Binder mutations against a Phaeodactylibacter DUF6794 protein

The target is a DUF6794 domain-containing protein from Phaeodactylibacter.

Target sequence: MYKQLLFLALGLAFSLSLTAQRPPETAQEYDKNYRRRIQQEYIYGVYIPSDLGDAFNQLNQLTDRESVQKFRQADEEMAVRKLHFSLGRWIIHNWGFYEGSRLSHSLKQMGLHHPDDMARFIIRSYHRSLNKKPIGAKEQVEALAEARQAAHLQRLTQGKVLQEERKPGKDSTLQGQ

Starting binder: DLALFRRFLERGARDPDYFAEHFPAQMILLMLQDENDPALTDDDRRELRRLKREMYEGYERYIREDRERRRRRE

Folding the sequences together gives this model.
């Protein structure tokens, strides 16, 4: 989230060091910069959608007939999973979800606090919209929060270590007849 | 045709506006291709995996260079 803000702050600090000492960015300066960013239509010359519907309009402009048809026809769960580390990463970076933007702020008000969940929410909602299905925003937010909590609990237990010791990879040769 | 993705990546490396304009569509088309499709030859499957990796790497390069171009305009 703060890497791009940190980078901008580092640039300002460098300029100040040529004429004065370089104080680190204060928490007050960070909060002021966040409040400014969530009001901006453009960040780094990129238009930031104001809300979910505007995000769909931007995705429509960024796609073409062939890509939209392939996306719409794909299984919803498969599309979200397959596109998260590509289109999802693009959404997070292009629309400033790590640093904060008017779109990510809007999604936080809905209960989405992690950029990865925001991206999954947008991709799934876009798929539902294109297929004329209800968005199910509350349902999605609850499911994403539950999945994040479950993954967190799994990491805290020794189950991950036991799972790795018994990975199906040792047994895949038995199934690869 | 997998060659179309290769041509996109080659042109996009030289033309950042072209890359930015077409990247989301190219990503959707490429990443939703099923690597386990039985109609794929082993060579095509390997090429599909390579292109997916290159698309991701090309995106990261584009973002890094785009940020540098924006700073120079200040």
């Amino acid at each position: 989230m703060y890497k791009q803000l940190l980078f901008l702050a580092l640039g300002l600090a460098f300029s100040l060091s040529l004429t004065a000492q370089r104080p680190p960015e204060t928490a007050q300066e960070y909060d002021k910069n966040y409040r400014r960013r969530i009001q901006q239509e453009y960040i780094y010359g990129v238009y930031i959608p104001s809300d979910l519907g505007d995000a769909f309009n931007q995705l429509n402009q960024l796609t073409d007939r062939e890509s939209v048809q392939k996306f719409r026809q794909a299984d919803e769960e498969m599309a979200v999973r397959k596109l998260h580390f590509s289109l999802g990463r693009w959404i997070i970076h292009n629309w400033g979800f790590y640093e904060g933007s008017r779109l990510s702020h809007s999604l936080k008000q809905m209960g989405l606090h992690h950029p990865d969940d925001m991206a999954r929410f947008i991709i799934r909602s876009y798929h539902r919209s294109l297929n004329k299905k209800p968005i199910g925003a509350k349902e999605q937010v609850e499911a994403l929060a539950e999945a994040r909590q479950a993954a967190h609990l799994q990491r805290l237990t020794q189950g991950k270590v036991l799972q790795e010791e018994r990975k199906p990879g040792k047994d895949s040769t038995l199934q690869g007849q | 045709d997998l060659a179309l993705f290769r041509r996109f990546l080659e042109r996009g490396a030289r033309d950042p506006d072209y890359f930015a304009e077409h990247f989301p569509a190219q990503m959707i088309l490429l990443m939703l291709q099923d690597e386990n499709d039985p109609a794929l030859t082993d060579d095509d499957r390997r090429e599909l995996r390579r292109l997916k990796r290159e698309m991701y790497e090309g995106y990261e390069r584009y973002i890094r260079e785009d940020r540098e171009r924006r700073r120079r305009r200040e």

All structures and binding effects here are computed predictions, not measurements.

The first variant, L4R, gives a predicted gain over the starting binder. The leucine, on binder helix 1, has no lasting contact with the target, whereas arginine reaches target E66 and forms a salt bridge. That charge pair probably explains the gain, although binder Y62 also settles against target W90. This variant becomes the parent.

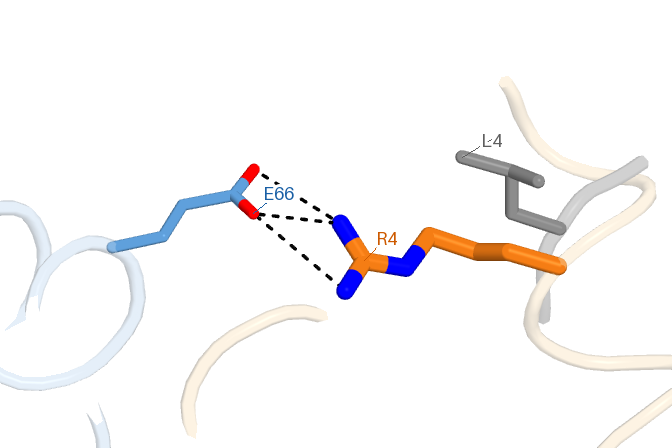
L4R beside target E66, with the old side chain in gray, the new one in orange and target residues in blue. In every panel, a dashed line is a polar contact in that particular model; the discussion ignores those that don't recur across predictions.

L29A causes a large predicted loss. From binder helix 2, the leucine lies against target E66, S67 and K70, while alanine only grazes S67. Binder Y62 also loses target W90. Glutamate and lysine have hydrocarbon stems beneath their charges, and leucine is likely long enough to cover them where alanine is not. The parent keeps L29.

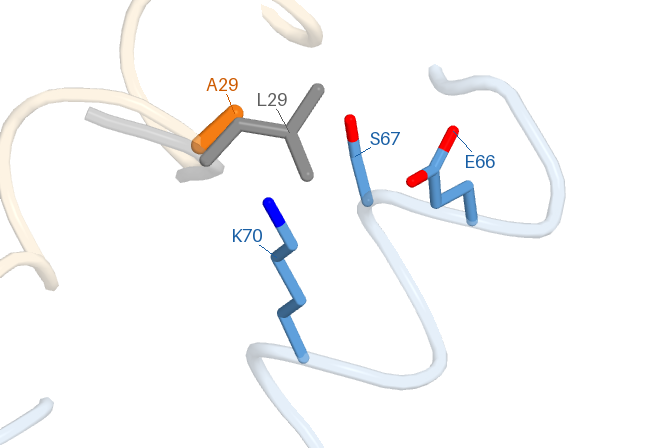
L29A with target E66, S67 and K70.

Together, F23A and E60D produce a large predicted gain. Binder F23 rests on target W90, which alanine hardly reaches, and position 60 on helix 3 keeps its salt bridge to target R89 with either acid. The backbone of binder A20 now hydrogen bonds to W90, and binder P24 and M31 pick up target L87 and S86, respectively, while binder Y56 and Y62 lose S86 and W90. Removing the ring may let helix 2 seat better, but neither mutation is tested alone. Both are carried forward.

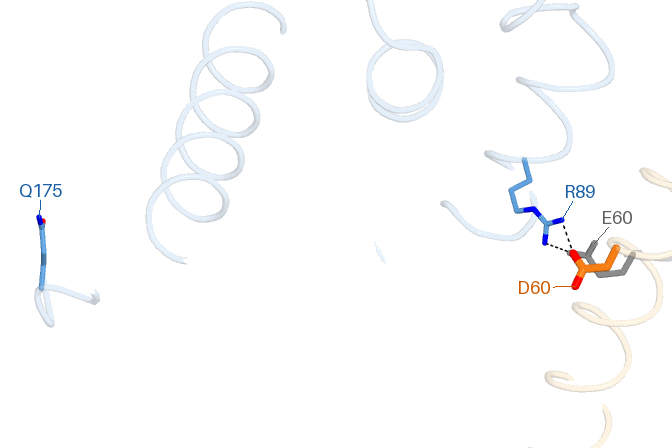
E60D with target R89 and Q175.

With M27F, predicted binding is essentially unchanged. Methionine on helix 2 touches target S86, and phenylalanine extends that contact to L87 and W90. Among other shifts, binder L29 loses target K70, so the extra packing may be offset elsewhere. The parent retains M27.

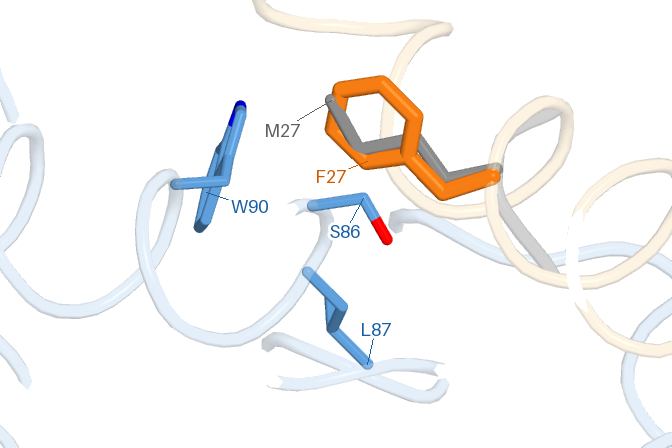
M27F among target S86, L87 and W90.

Combining M27H with I63Y leads to a large predicted loss. Histidine keeps the contact with target S86 and adds L87. At binder position 63, tyrosine stays on target H93, leans on R89 and hydrogen bonds to the R89 backbone. Meanwhile, binder M31 and L32 lose target S86 and A79, respectively. A polar ring beside a leucine may be costly to bury, but this variant cannot separate the mutations. Neither is kept.

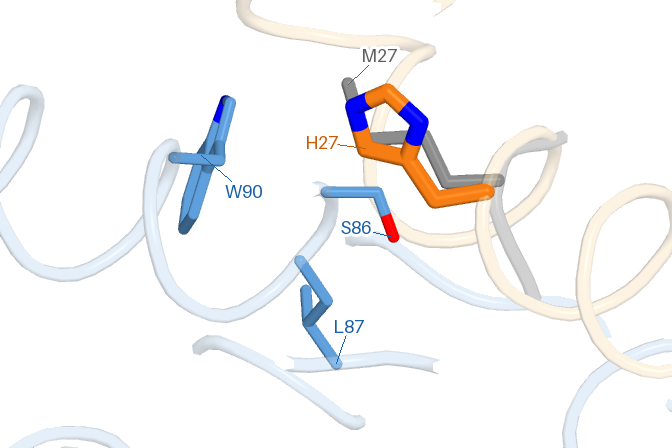
M27H with target S86, L87 and W90.

P24F comes out as a large predicted loss. Proline on helix 2 nestles against target L62, L87 and W90, and phenylalanine additionally reaches L59 and T63. However, the backbone hydrogen bond from binder A20 to W90 disappears, as does the contact of binder I28 with L87. The bulky ring probably wedges its neighbors out of place, and P24 stays.

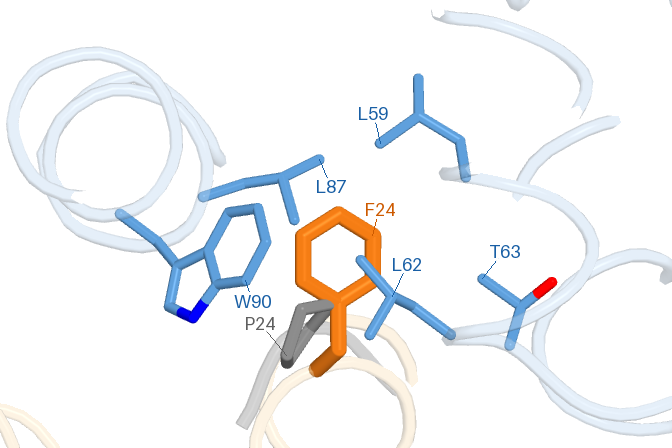
P24F among target L59, L62, T63, L87 and W90.

R73G makes no appreciable difference to the prediction. Arginine, at the end of binder helix 3, lies against target Y44. Glycine gives that up, and binder E74 also loses its packing and hydrogen bond there. The tip of the binder therefore seems to contribute little. The parent is unchanged.

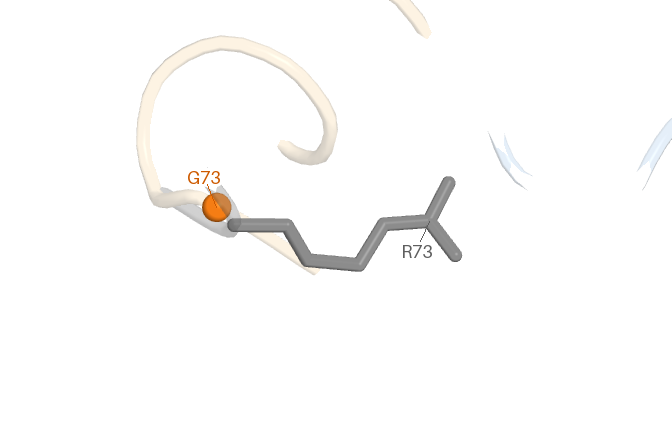
R73G, with the old binder laid onto the new pose and no target residue near enough to draw.

For I28A, the result is a large predicted loss. Isoleucine projects from helix 2 into a mostly hydrophobic patch of target S67, F71, L83 and L87, while alanine only brushes S67 and L83. Binder M27, M31 and L32 gain contacts, but these apparently cannot make up for the space left by the branched side chain. I28 is retained.

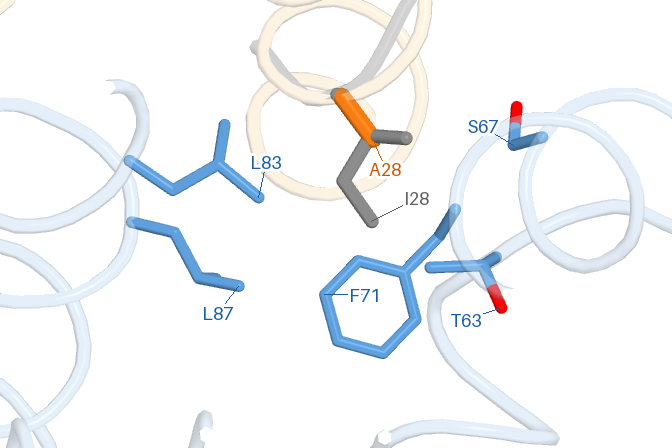
I28A with target T63, S67, F71, L83 and L87.

K52R is predicted to be neutral. Lysine on helix 3 has no persistent target partner, and arginine puts its positive charge near target K82. Any repulsion seems minor, perhaps because both side chains are flexible enough to avoid each other. The parent keeps lysine.

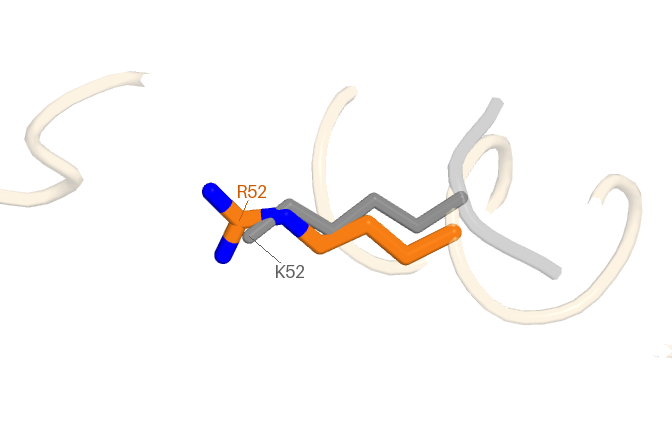
K52R, with no target residue close enough to be shown.

On its own, I63Y gives a predicted loss. Both side chains sit against target H93, and binder M31 gains target L83, so the contacts do not explain the result. The loss is smaller than with M27H and I63Y together on the same parent, which suggests that histidine adds a cost in that pair. I63 stays.

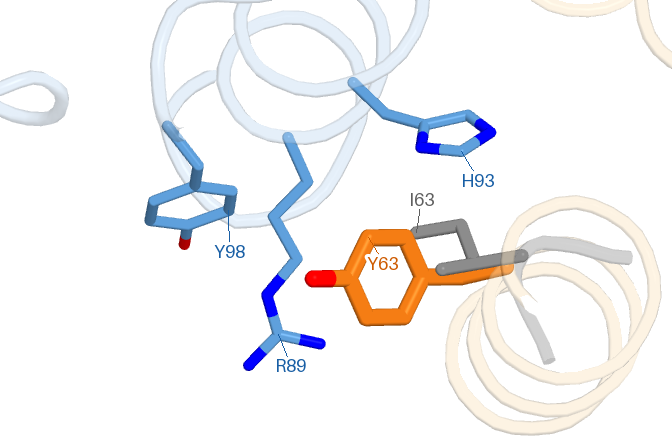
I63Y beside target R89, H93 and Y98.

Y59V brings a predicted gain. Tyrosine on helix 3 presses against target R89 and W90 and hydrogen bonds to N94 and the W90 backbone, whereas valine only skims target F85, S86, R89 and W90. In exchange, binder M27 gains target L87 and W90, and binder M31 gains target L83. The smaller residue plausibly lets these helix 2 methionines settle onto the hydrophobic surface, outweighing the lost hydrogen bonds. This variant is the new parent.

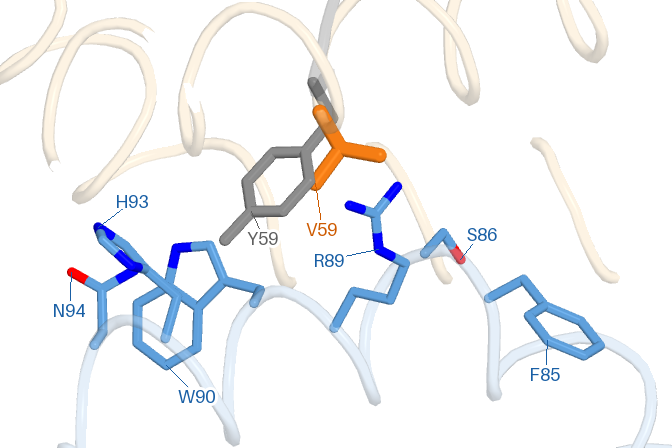
Y59V with target F85, S86, R89, W90, H93 and N94.

A20G leaves predicted binding about where it is. This helix 2 position hydrogen bonds to target W90 through its backbone, which glycine does too, so the methyl group appears dispensable. The mutation is not carried forward.

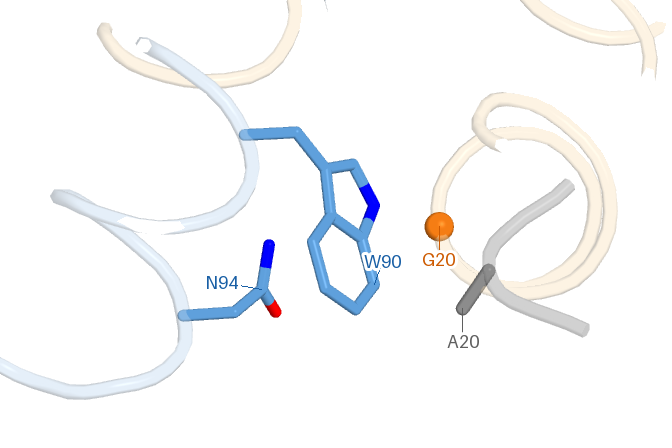
A20G near target W90 and N94.

Y56E yields neither a predicted gain nor a loss. Tyrosine and glutamate both lie against target F85 from helix 3, and binder V59 makes fuller contact with target W90 in the variant. The glutamate stem may supply enough surface to stand in for the ring. Y56 remains in the parent.

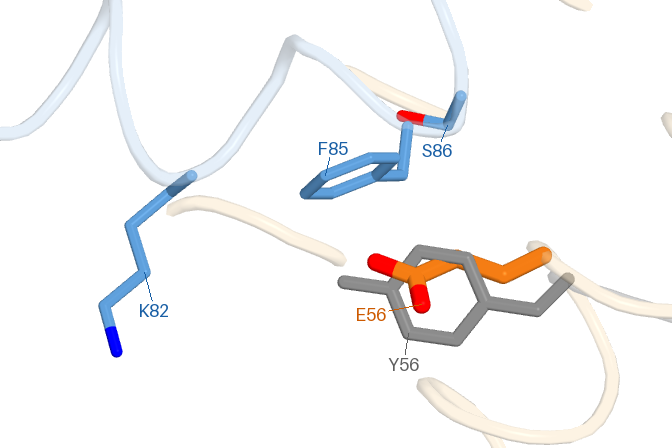
Y56E with target K82, F85 and S86.

The pair M31E and Y62E shows a large predicted loss. At binder position 31, glutamate keeps methionine's contact with target L83 and adds a hydrogen bond to S86, but neighboring binder L32 loses target M78 and A79. At position 62, tyrosine's packing against target H93 and N94 and its hydrogen bond to N94 give way to a glancing touch on H93. Burying a charge beside leucine and removing the ring could each be costly, and their shares are unknown. Both mutations are dropped.

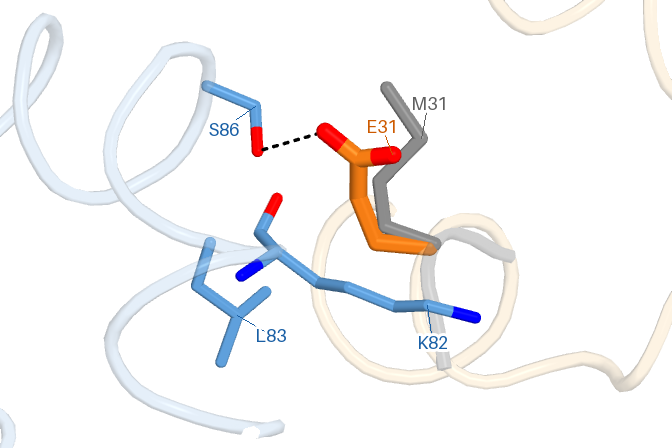
M31E beside target K82, L83 and S86.

D60R has little predicted effect. Aspartate forms a salt bridge with target R89, while arginine rests against that residue despite their like charges. Arginines can stack, which may compensate, or the salt bridge may simply be worth little in water. The parent keeps D60.

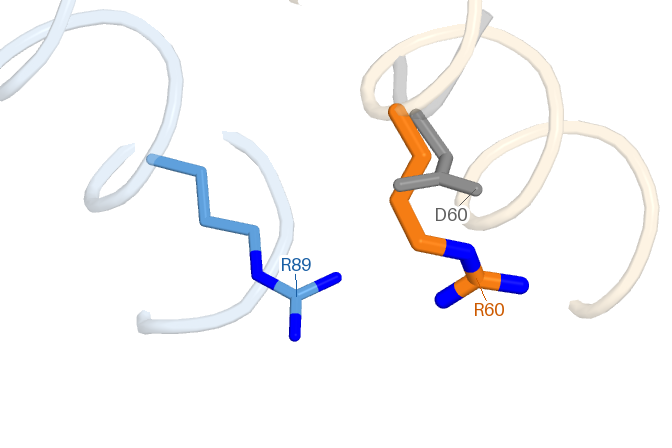
D60R with target R89.

Y62R results in a predicted loss. Arginine finds no stable partner, giving up the tyrosine's contact with target H93 and N94, including the hydrogen bond. The backbone bond from binder A20 to target W90 goes too. As the earlier glutamate variant also suggests, a flexible charged side chain seems a poor substitute for this ring. Y62 is kept.

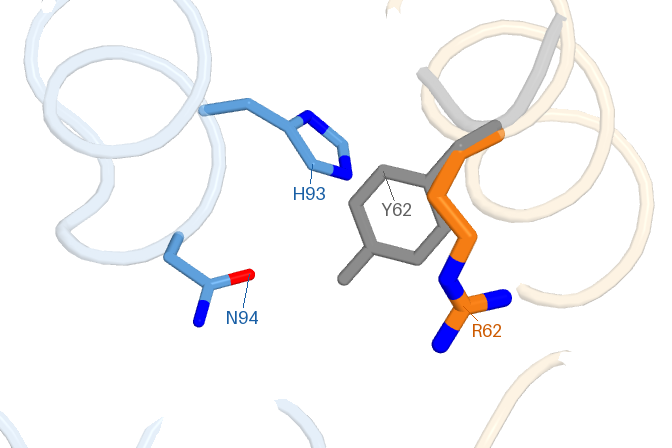
Y62R near target H93 and N94.

E21D together with R67A leaves the prediction level with the parent. Either acid at binder position 21 only brushes target L62. Binder R67 grazes target H93 and Y98, and alanine retains a faint contact with H93. Both positions look peripheral, and neither mutation is adopted.

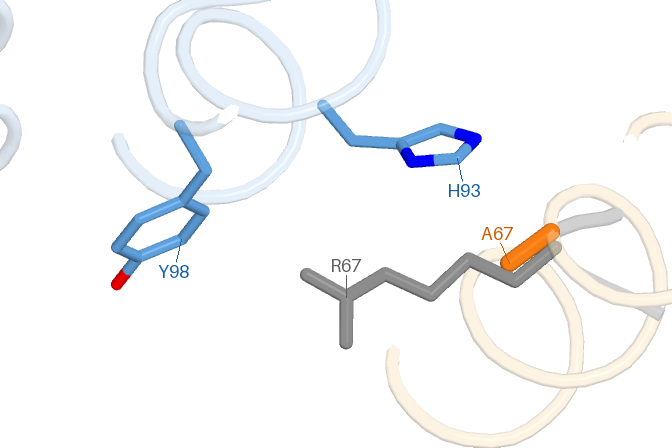
R67A with target H93 and Y98.

A25L plus Y56F amounts to no real predicted change. Alanine on helix 2 lightly touches target L62, T63 and S67, while leucine sits against T63 and D64, a polar surface that may offer it little. Phenylalanine at binder position 56 preserves the contact with target F85. The parent stands.

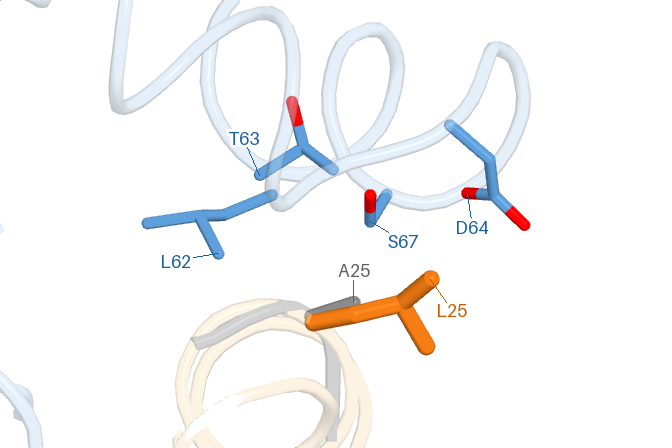
A25L among target L62, T63, D64 and S67.

The best design overall carries L4R, F23A, Y59V and E60D. It shows a large predicted gain over the start, and its interface is modelled with confidence.

Final binder: DLARFRRFLERGARDPDYFAEHAPAQMILLMLQDENDPALTDDDRRELRRLKREMYEGVDRYIREDRERRRRRE

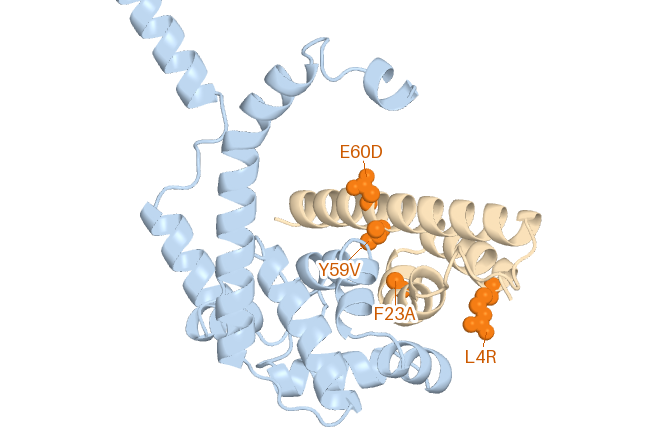
The final complex, with the target in pale blue, the binder in pale orange and side chains that differ from the start as orange spheres.

The predictions favor a binder whose helix 2 fits closely onto the hydrophobic surface around target L62, F71, L83, L87 and W90. That means a compact residue like proline at binder position 24 and substantial aliphatic side chains at 28 and 29. Binder M27, M31 and L32 complete the modelled packing, and the backbone at 20 hydrogen bonds to target W90. Around this core, the predictions favor arginine at 4 to pair with target E66, valine over tyrosine at 59, tyrosine at 62 against target H93 and N94, and isoleucine over tyrosine at 63. Alanine at 23 and aspartate at 60 are supported as a pair.

The changes to avoid are trimming binder positions 28 or 29 to alanine, putting a bulky ring at 24, and replacing Y62 with a charged residue. Histidine at 27 and glutamate at 31 are also suspect, though each appears only in a double mutant. Positions 21, 25, 52, 56, 67 and 73 tolerate the substitutions tried, as does 60 even with its charge reversed. Extra contacts from one side chain do not ensure a predicted gain here, and what seems to matter more is whether the rest of helix 2 stays well seated.